Interviewer: The target is a DUF971 domain-containing protein from Acidobacteriota: MAVHLTEIHRQPEKRSLRLSWSDGHSAEFDFDYLRGYCPCATCQGHSAQKVEFHPPRRPVTIEGIEPVGNYAVAFAFSDGHGTGIYRFDFLRDLCPCPRCAGNEAPA

The starting minibinder is: GKYRGVHIFRDGDDGFLIAIQEDGDDEIYRFFYVTKDELEAISDEILEDFSEDAKKKIKKFLKELA

Backbone model:
Amino acid sequence: MAVHLTEIHRQPEKRSLRLSWSDGHSAEFDFDYLRGYCPCATCQGHSAQKVEFHPPRRPVTIEGIEPVGNYAVAFAFSDGHGTGIYRFDFLRDLCPCPRCAGNEAPA
Amino acid sequence: GKYRGVHIFRDGDDGFLIAIQEDGDDEIYRFFYVTKDELEAISDEILEDFSEDAKKKIKKFLKELA
């Protein structure tokens, strides 16, 4: 069975989400980290070939989470941004934990 | 109940993704990939953990599968 996302725990006081996957892996994703990796065309440029990190000018929070089909979520950020569709496989590729460190951002 | 928000999406011919939001100060979202048989086998005991609105969504969805 393929690895899939099983849980998102929003932790406002830590300014992070804890994501957990079916293989038992879990890790903390800072709100600013997720905002900076927003994959939408506005954030990345319409001609971008891969998703790159673009740090937010000011710290943000994630104020809402909405499932998008069977494969992704959208986040409502405190700066009003919410157009990014974060695929579950994209989130796994972004995992910042030391074991996963060095993974490239998805194309 | 413990689970207040529910979304159900088809995942292929015989599978489903169930996305559930739990009550609480810390927001927890859970994602379950189940077969049609597993979805239909959800017992009344398991459903007691769901809010009345979430139960209604699940039961309505199961009727539409029949």

Where do they meet?

Designer: The binder's third strand pairs with the target's strand from T6 to R10, while its first two strands lie against target E66 to N70. All structures and outcomes here are computed predictions, untested by experiment.

Interviewer: The starting design is the current lead. Binder F9 rests on target P67, G69 and N70. Binder F31 packs against target L5, T6, I8, V73 and F88, and its backbone hydrogen-bonds to T6. Is binding worse or better with F9L/F31V?

Designer: Far worse, by prediction, with no reliable bound pose. Smaller side chains probably leave hydrophobic surface uncovered, though either edit could be responsible.

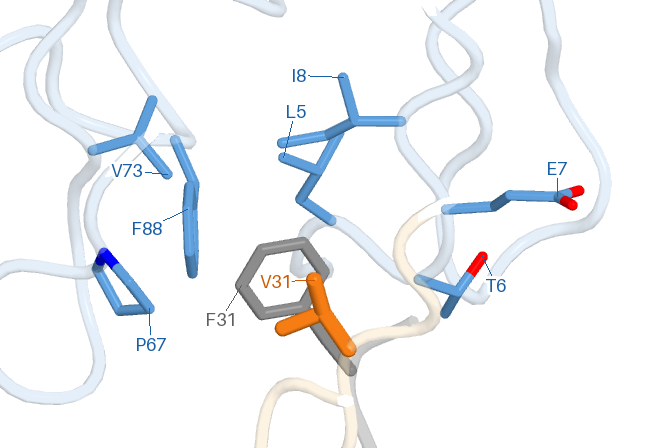
F31V beside target L5, I8 and F88, with the old side chain gray, the new one orange and target residues blue. Each close-up shows one of several predicted models, with close polar atoms joined by dashes; the text goes by what most predictions agree on, which may be fewer bonds.

Interviewer: Binder I28 touches target E7 and H9, and binder Y33 touches target H4. Your call on I28V/Y33F: keep, cut or indifferent?

Designer: Indifferent; predicted binding is about flat, so the current lead stays. V28 keeps the same partners, and F33 adds target F88. These conservative edits seem to preserve the packing without improving it.

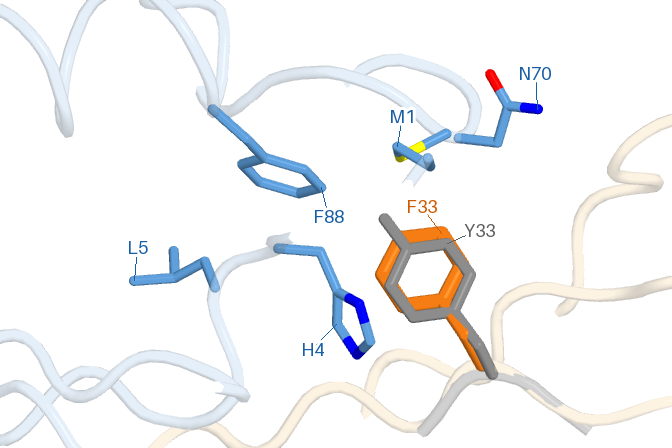
Y33F with target H4 and F88.

Interviewer: Binder D26 lies against target H9, and F31 in its hydrophobic patch. With D26W/F31Y, would the binder hold on more firmly?

Designer: No, much less firmly in the prediction, and its placement is uncertain. The tyrosine hydroxyl may suit that nonpolar patch poorly, or tryptophan may crowd the binder's loop.

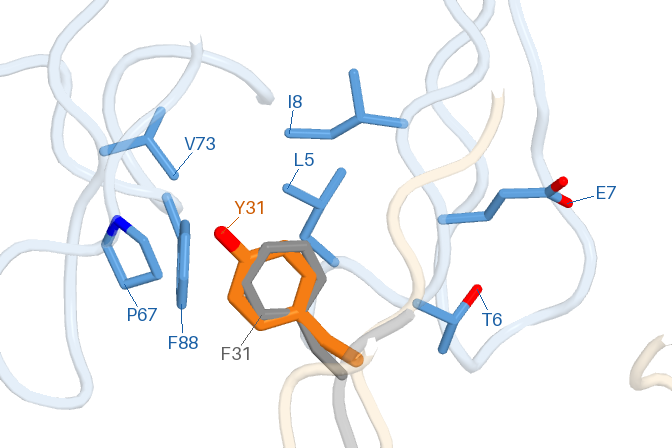
F31Y with target L5, I8 and F88.

Interviewer: Binder A19, like F9, touches target P67. Which direction does affinity move with F9L/A19L/F31R?

Designer: Sharply downward, as modelled, without a dependable pose. Burying arginine's charge where F31 meets target I8 and F88 would be costly, but the other edits may contribute.

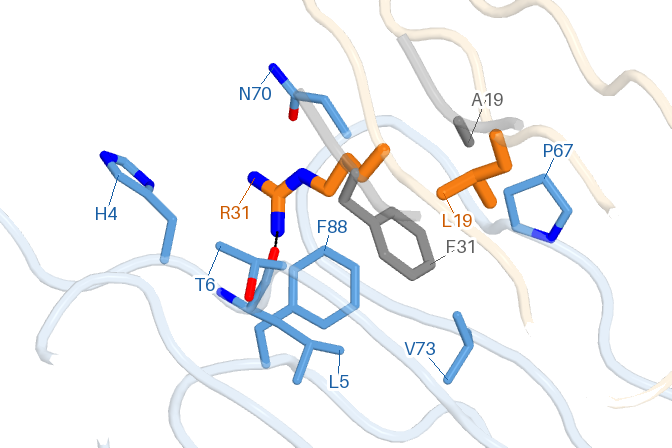
F31R and A19L with target L5, P67 and F88.

Interviewer: Binder H7 hydrogen-bonds to target E66 and touches P67. Is the effect of H7Y/F31G/Y33H positive, negative or null?

Designer: Strongly negative, the prediction says, and no clear complex emerges. Glycine removes the F31 ring and tends to destabilize strands, which could mask anything the other edits do.

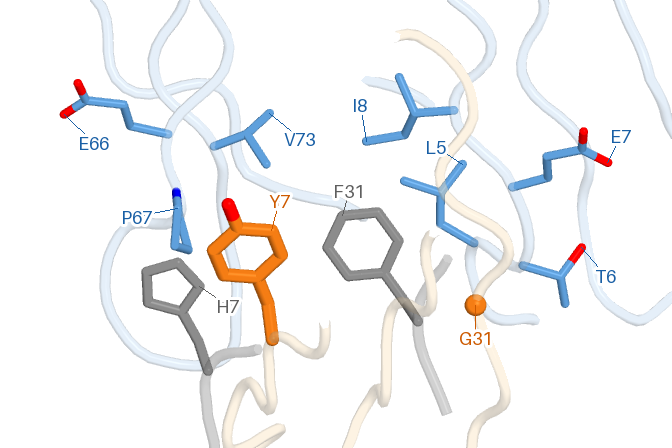
F31G and H7Y with target I8, E66 and P67.

Interviewer: The backbone of binder R10 hydrogen-bonds to target N70. Does R10E/F31H leave binding unchanged?

Designer: No, predicted binding goes down, and the pose is unsettled. Histidine may be too polar to replace F31, though the charge reversal could also matter.

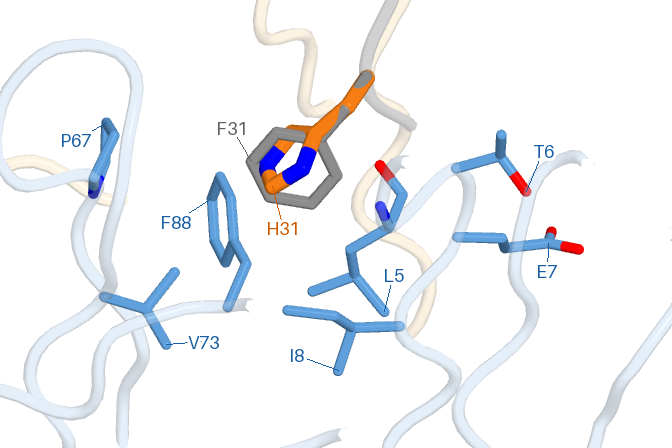
F31H with target L5, I8 and F88.

Interviewer: F9Y/R10Y/F31W puts larger rings in both phenylalanine sites and another at that N70 contact. Worse or better?

Designer: Worse, by prediction, again with no trustworthy pose. Aromatic character alone seems insufficient; perhaps the added bulk doesn't fit.

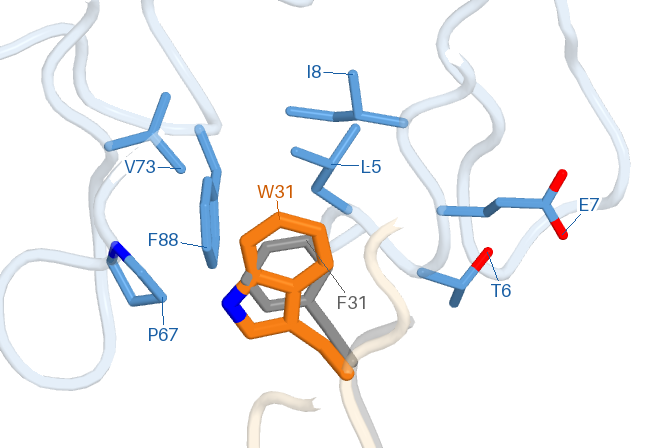
F31W with target I8, V73 and F88.

Interviewer: Binder Y29 pairs its backbone with target I8 and packs on I65, while A19 touches target P67 and D26 target H9. Keep, cut or indifferent on A19I/D26E/Y29L?

Designer: Keep; predicted binding improves, and this becomes the current lead. I19 stays on P67, L29 adds P67 to its partners, and E26 hydrogen-bonds to H9. Binder Q21 bonds to target I65's backbone, and F31 trades target V73 for E7. Snugger hydrophobic packing and glutamate's longer reach are plausible reasons, but I can't apportion the credit.

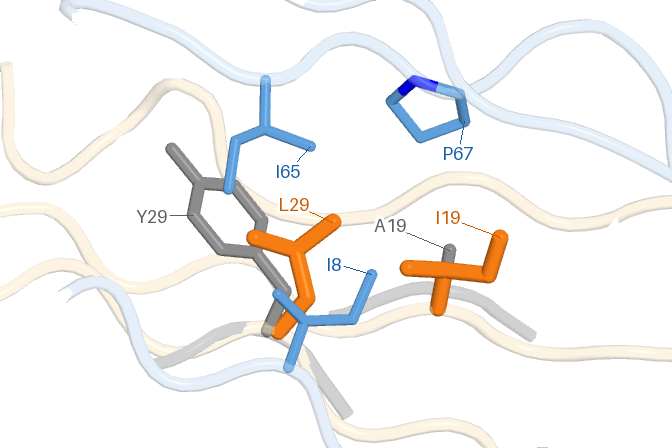
Y29L and A19I with target I8, I65 and P67.

Interviewer: Binder H7 now only packs on target P67. Binder I28 touches target E7 and H9, and binder R30 forms a salt bridge with E7. Would H7L/I28L/R30N hold more firmly?

Designer: No, far less firmly, as computed, and the binder finds no convincing position. Asparagine cannot form that salt bridge, and leucine favors strands less than isoleucine does. Either might contribute.

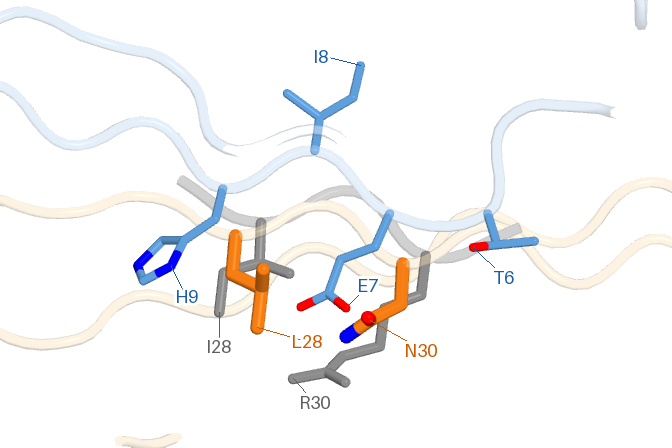
I28L and R30N with target E7 and H9.

Interviewer: H7 sits on target P67, and binder D25 only grazes target R10 and P12. Which way does affinity move with H7W/D25P?

Designer: Upward in the prediction, making this the current lead. W7 packs on target E66 and P67 and hydrogen-bonds to E66, although binder Q21 loses its bond. Tryptophan offers both a broad ring and an NH donor, which likely helps. P25 just brushes target R10, but might steady the loop.

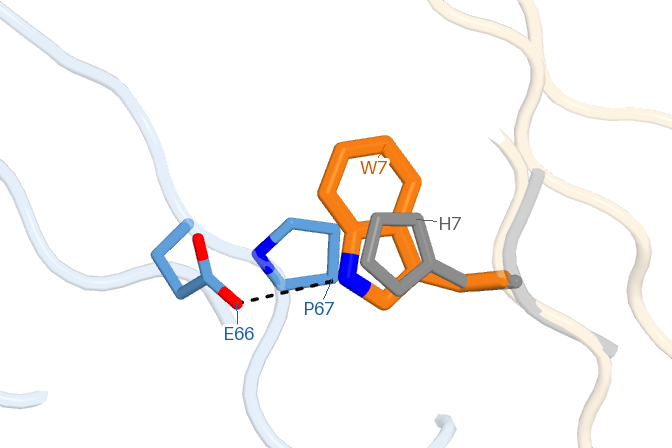
H7W with target E66 and P67.

Interviewer: Beside that proline, binder E26 hydrogen-bonds to target H9. Is P25R/E26H positive, negative or null?

Designer: Very negative, as modelled. R25 makes little contact, while H26 bonds to target H9 and E13 and touches Q11. Elsewhere, contacts form around target P67, N70 and F88, but binder W7 loses its bond to E66, and binder R10 and L17 lose N70. The binder seems to shift, so new contacts needn't mean a better fit.

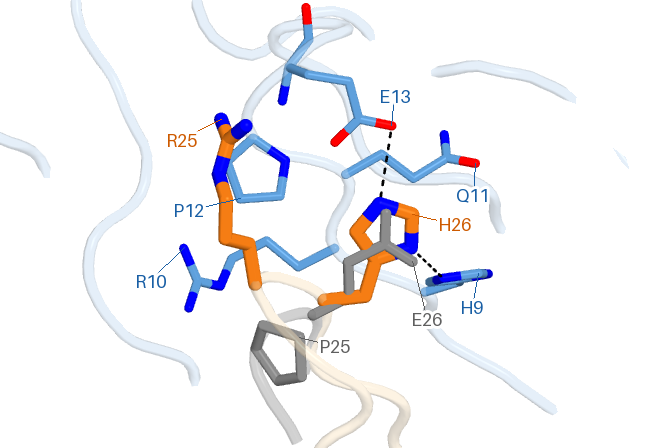
E26H and P25R with target H9, Q11 and E13.

Interviewer: Binder F9 still covers target P67, G69 and N70, and Y33 touches target M1 and H4. Does F9I/Y33T leave binding unchanged?

Designer: No, predicted binding falls steeply, with no credible pose. F31 is intact here, which suggests that at least one of these other rings matters too.

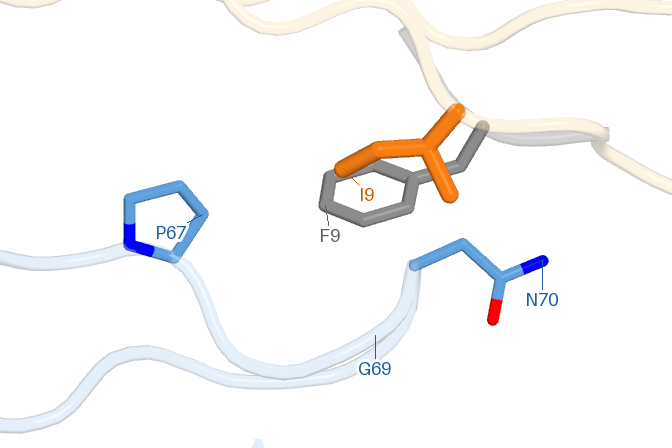
F9I with target P67, G69 and N70.

Interviewer: Binder E26, I28 and F31 run along the target strand, from H9 back to T6. Worse or better with E26R/I28T/F31Y?

Designer: Much worse, by prediction, and the arrangement is unresolved. This candidate removes an acid beside target H9 and makes two nonpolar contacts more polar; any of these could hurt.

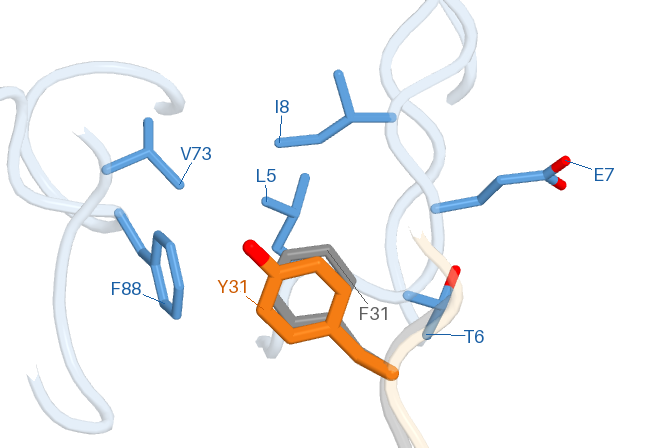
F31Y with target T6, I8 and F88.

Interviewer: E26 bonds to target H9, while binder S43 has no lasting target contact. What's your call on E26D/S43L?

Designer: Cut; predicted binding worsens. D26 touches H9 without the hydrogen bond, and L43 gains no steady partner. Binder P25 gains a backbone bond to target R10, but W7 loses its bond to E66. Aspartate is probably too short, though S43L could act through the fold.

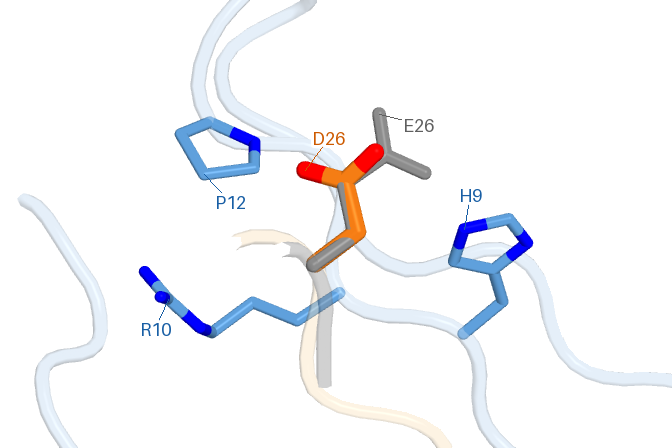
E26D with target H9, R10 and P12.

Interviewer: Binder L17 packs on target N70, and R30 pairs with target E7. Would L17K/R30Y give a firmer hold?

Designer: No, the expected hold is weaker. K17 bonds to N70's backbone and Y30 packs on E7, but the salt bridge goes, as do the bonds from binder D11 to N70 and W7 to target E66. New backbone bonds to target L5 and R10 apparently don't compensate.

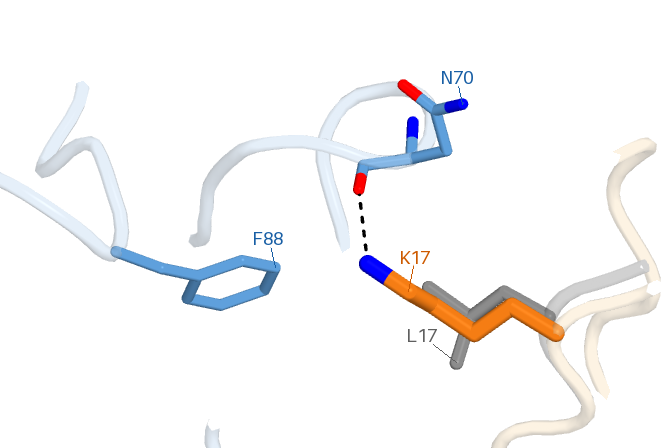
L17K with target N70 and F88.

Interviewer: Binder D11 hydrogen-bonds to target N70 and E26 to target H9, which I28 also touches. Where does affinity go with D11L/E26P/I28V?

Designer: Downward, as computed. L11 and P26 touch their old partners but cannot hydrogen-bond through their side chains, and W7's bond to target E66 disappears. V28 keeps its contacts and seemed tolerated earlier, so I suspect the lost polar interactions.

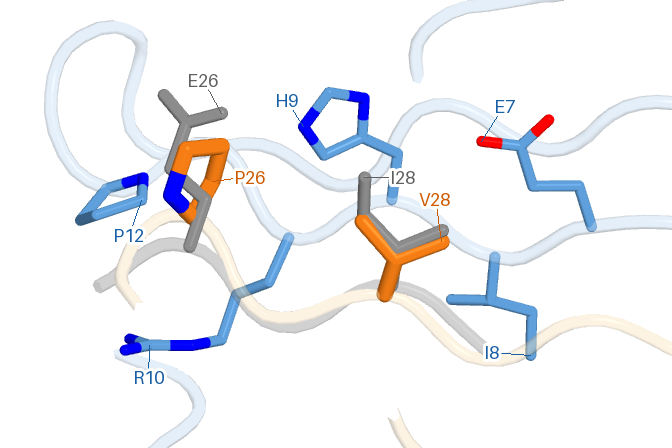
E26P and I28V with target E7, H9 and R10.

Interviewer: Binder E27 meets target R10 through backbone pairing, packing and a salt bridge. Binder K59, in a helix, has no steady target contact. Is E27I/K59L positive, negative or null?

Designer: Strongly positive in the prediction, so it becomes the current lead. I27 gives up the salt bridge but keeps the pairing and packing with R10, and reaches target I65. Isoleucine suits strands and probably extends the hydrophobic contact beside binder L29. L59 still lacks a steady partner, though it might help the fold.

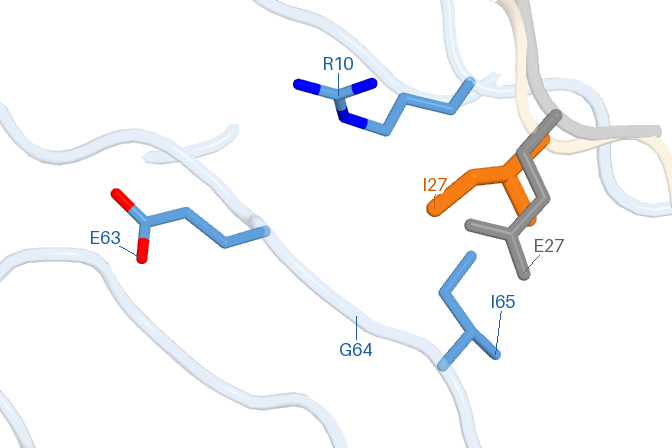
E27I with target R10 and I65.

Interviewer: Which design is best overall?

Designer: That one, carrying H7W/A19I/D25P/D26E/E27I/Y29L/K59L. It is predicted to bind far better than the start, with a confidently modelled interface: GKYRGVWIFRDGDDGFLIIIQEDGPEIILRFFYVTKDELEAISDEILEDFSEDAKKKILKFLKELA

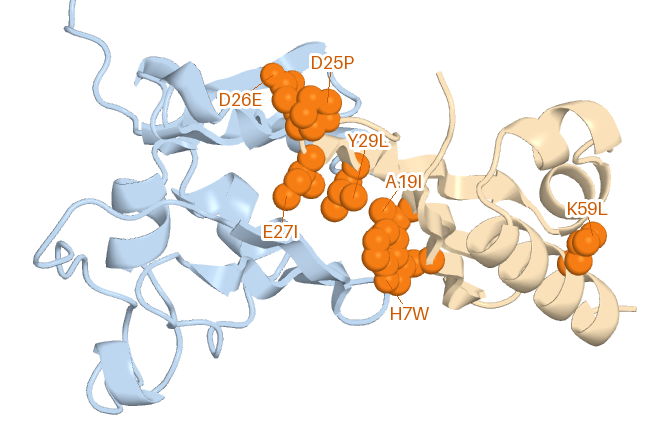
The final complex, target pale blue and binder pale orange, with side chains that differ from the start as orange spheres.

Interviewer: What does this target want from a binder?

Designer: The predictions favor a strand whose positions 27, 29 and 31 pair with the backbone of target R10, I8 and T6. Their side chains are best hydrophobic: I27 and L29 against target I65, and F31 against target L5, I8 and F88. Binder W7, F9 and I19 cover target P67, while I28 and Y33 add packing where conservative edits seem tolerated. Around these, the favored polar links join binder W7 to target E66, R10's backbone and D11 to target N70, E26 to target H9, and R30 to target E7.

The predictions argue against replacing F9 or F31, shortening E26, or giving up R30's charge. Those changes always came with other edits, so each is a caution and none is an isolated cause.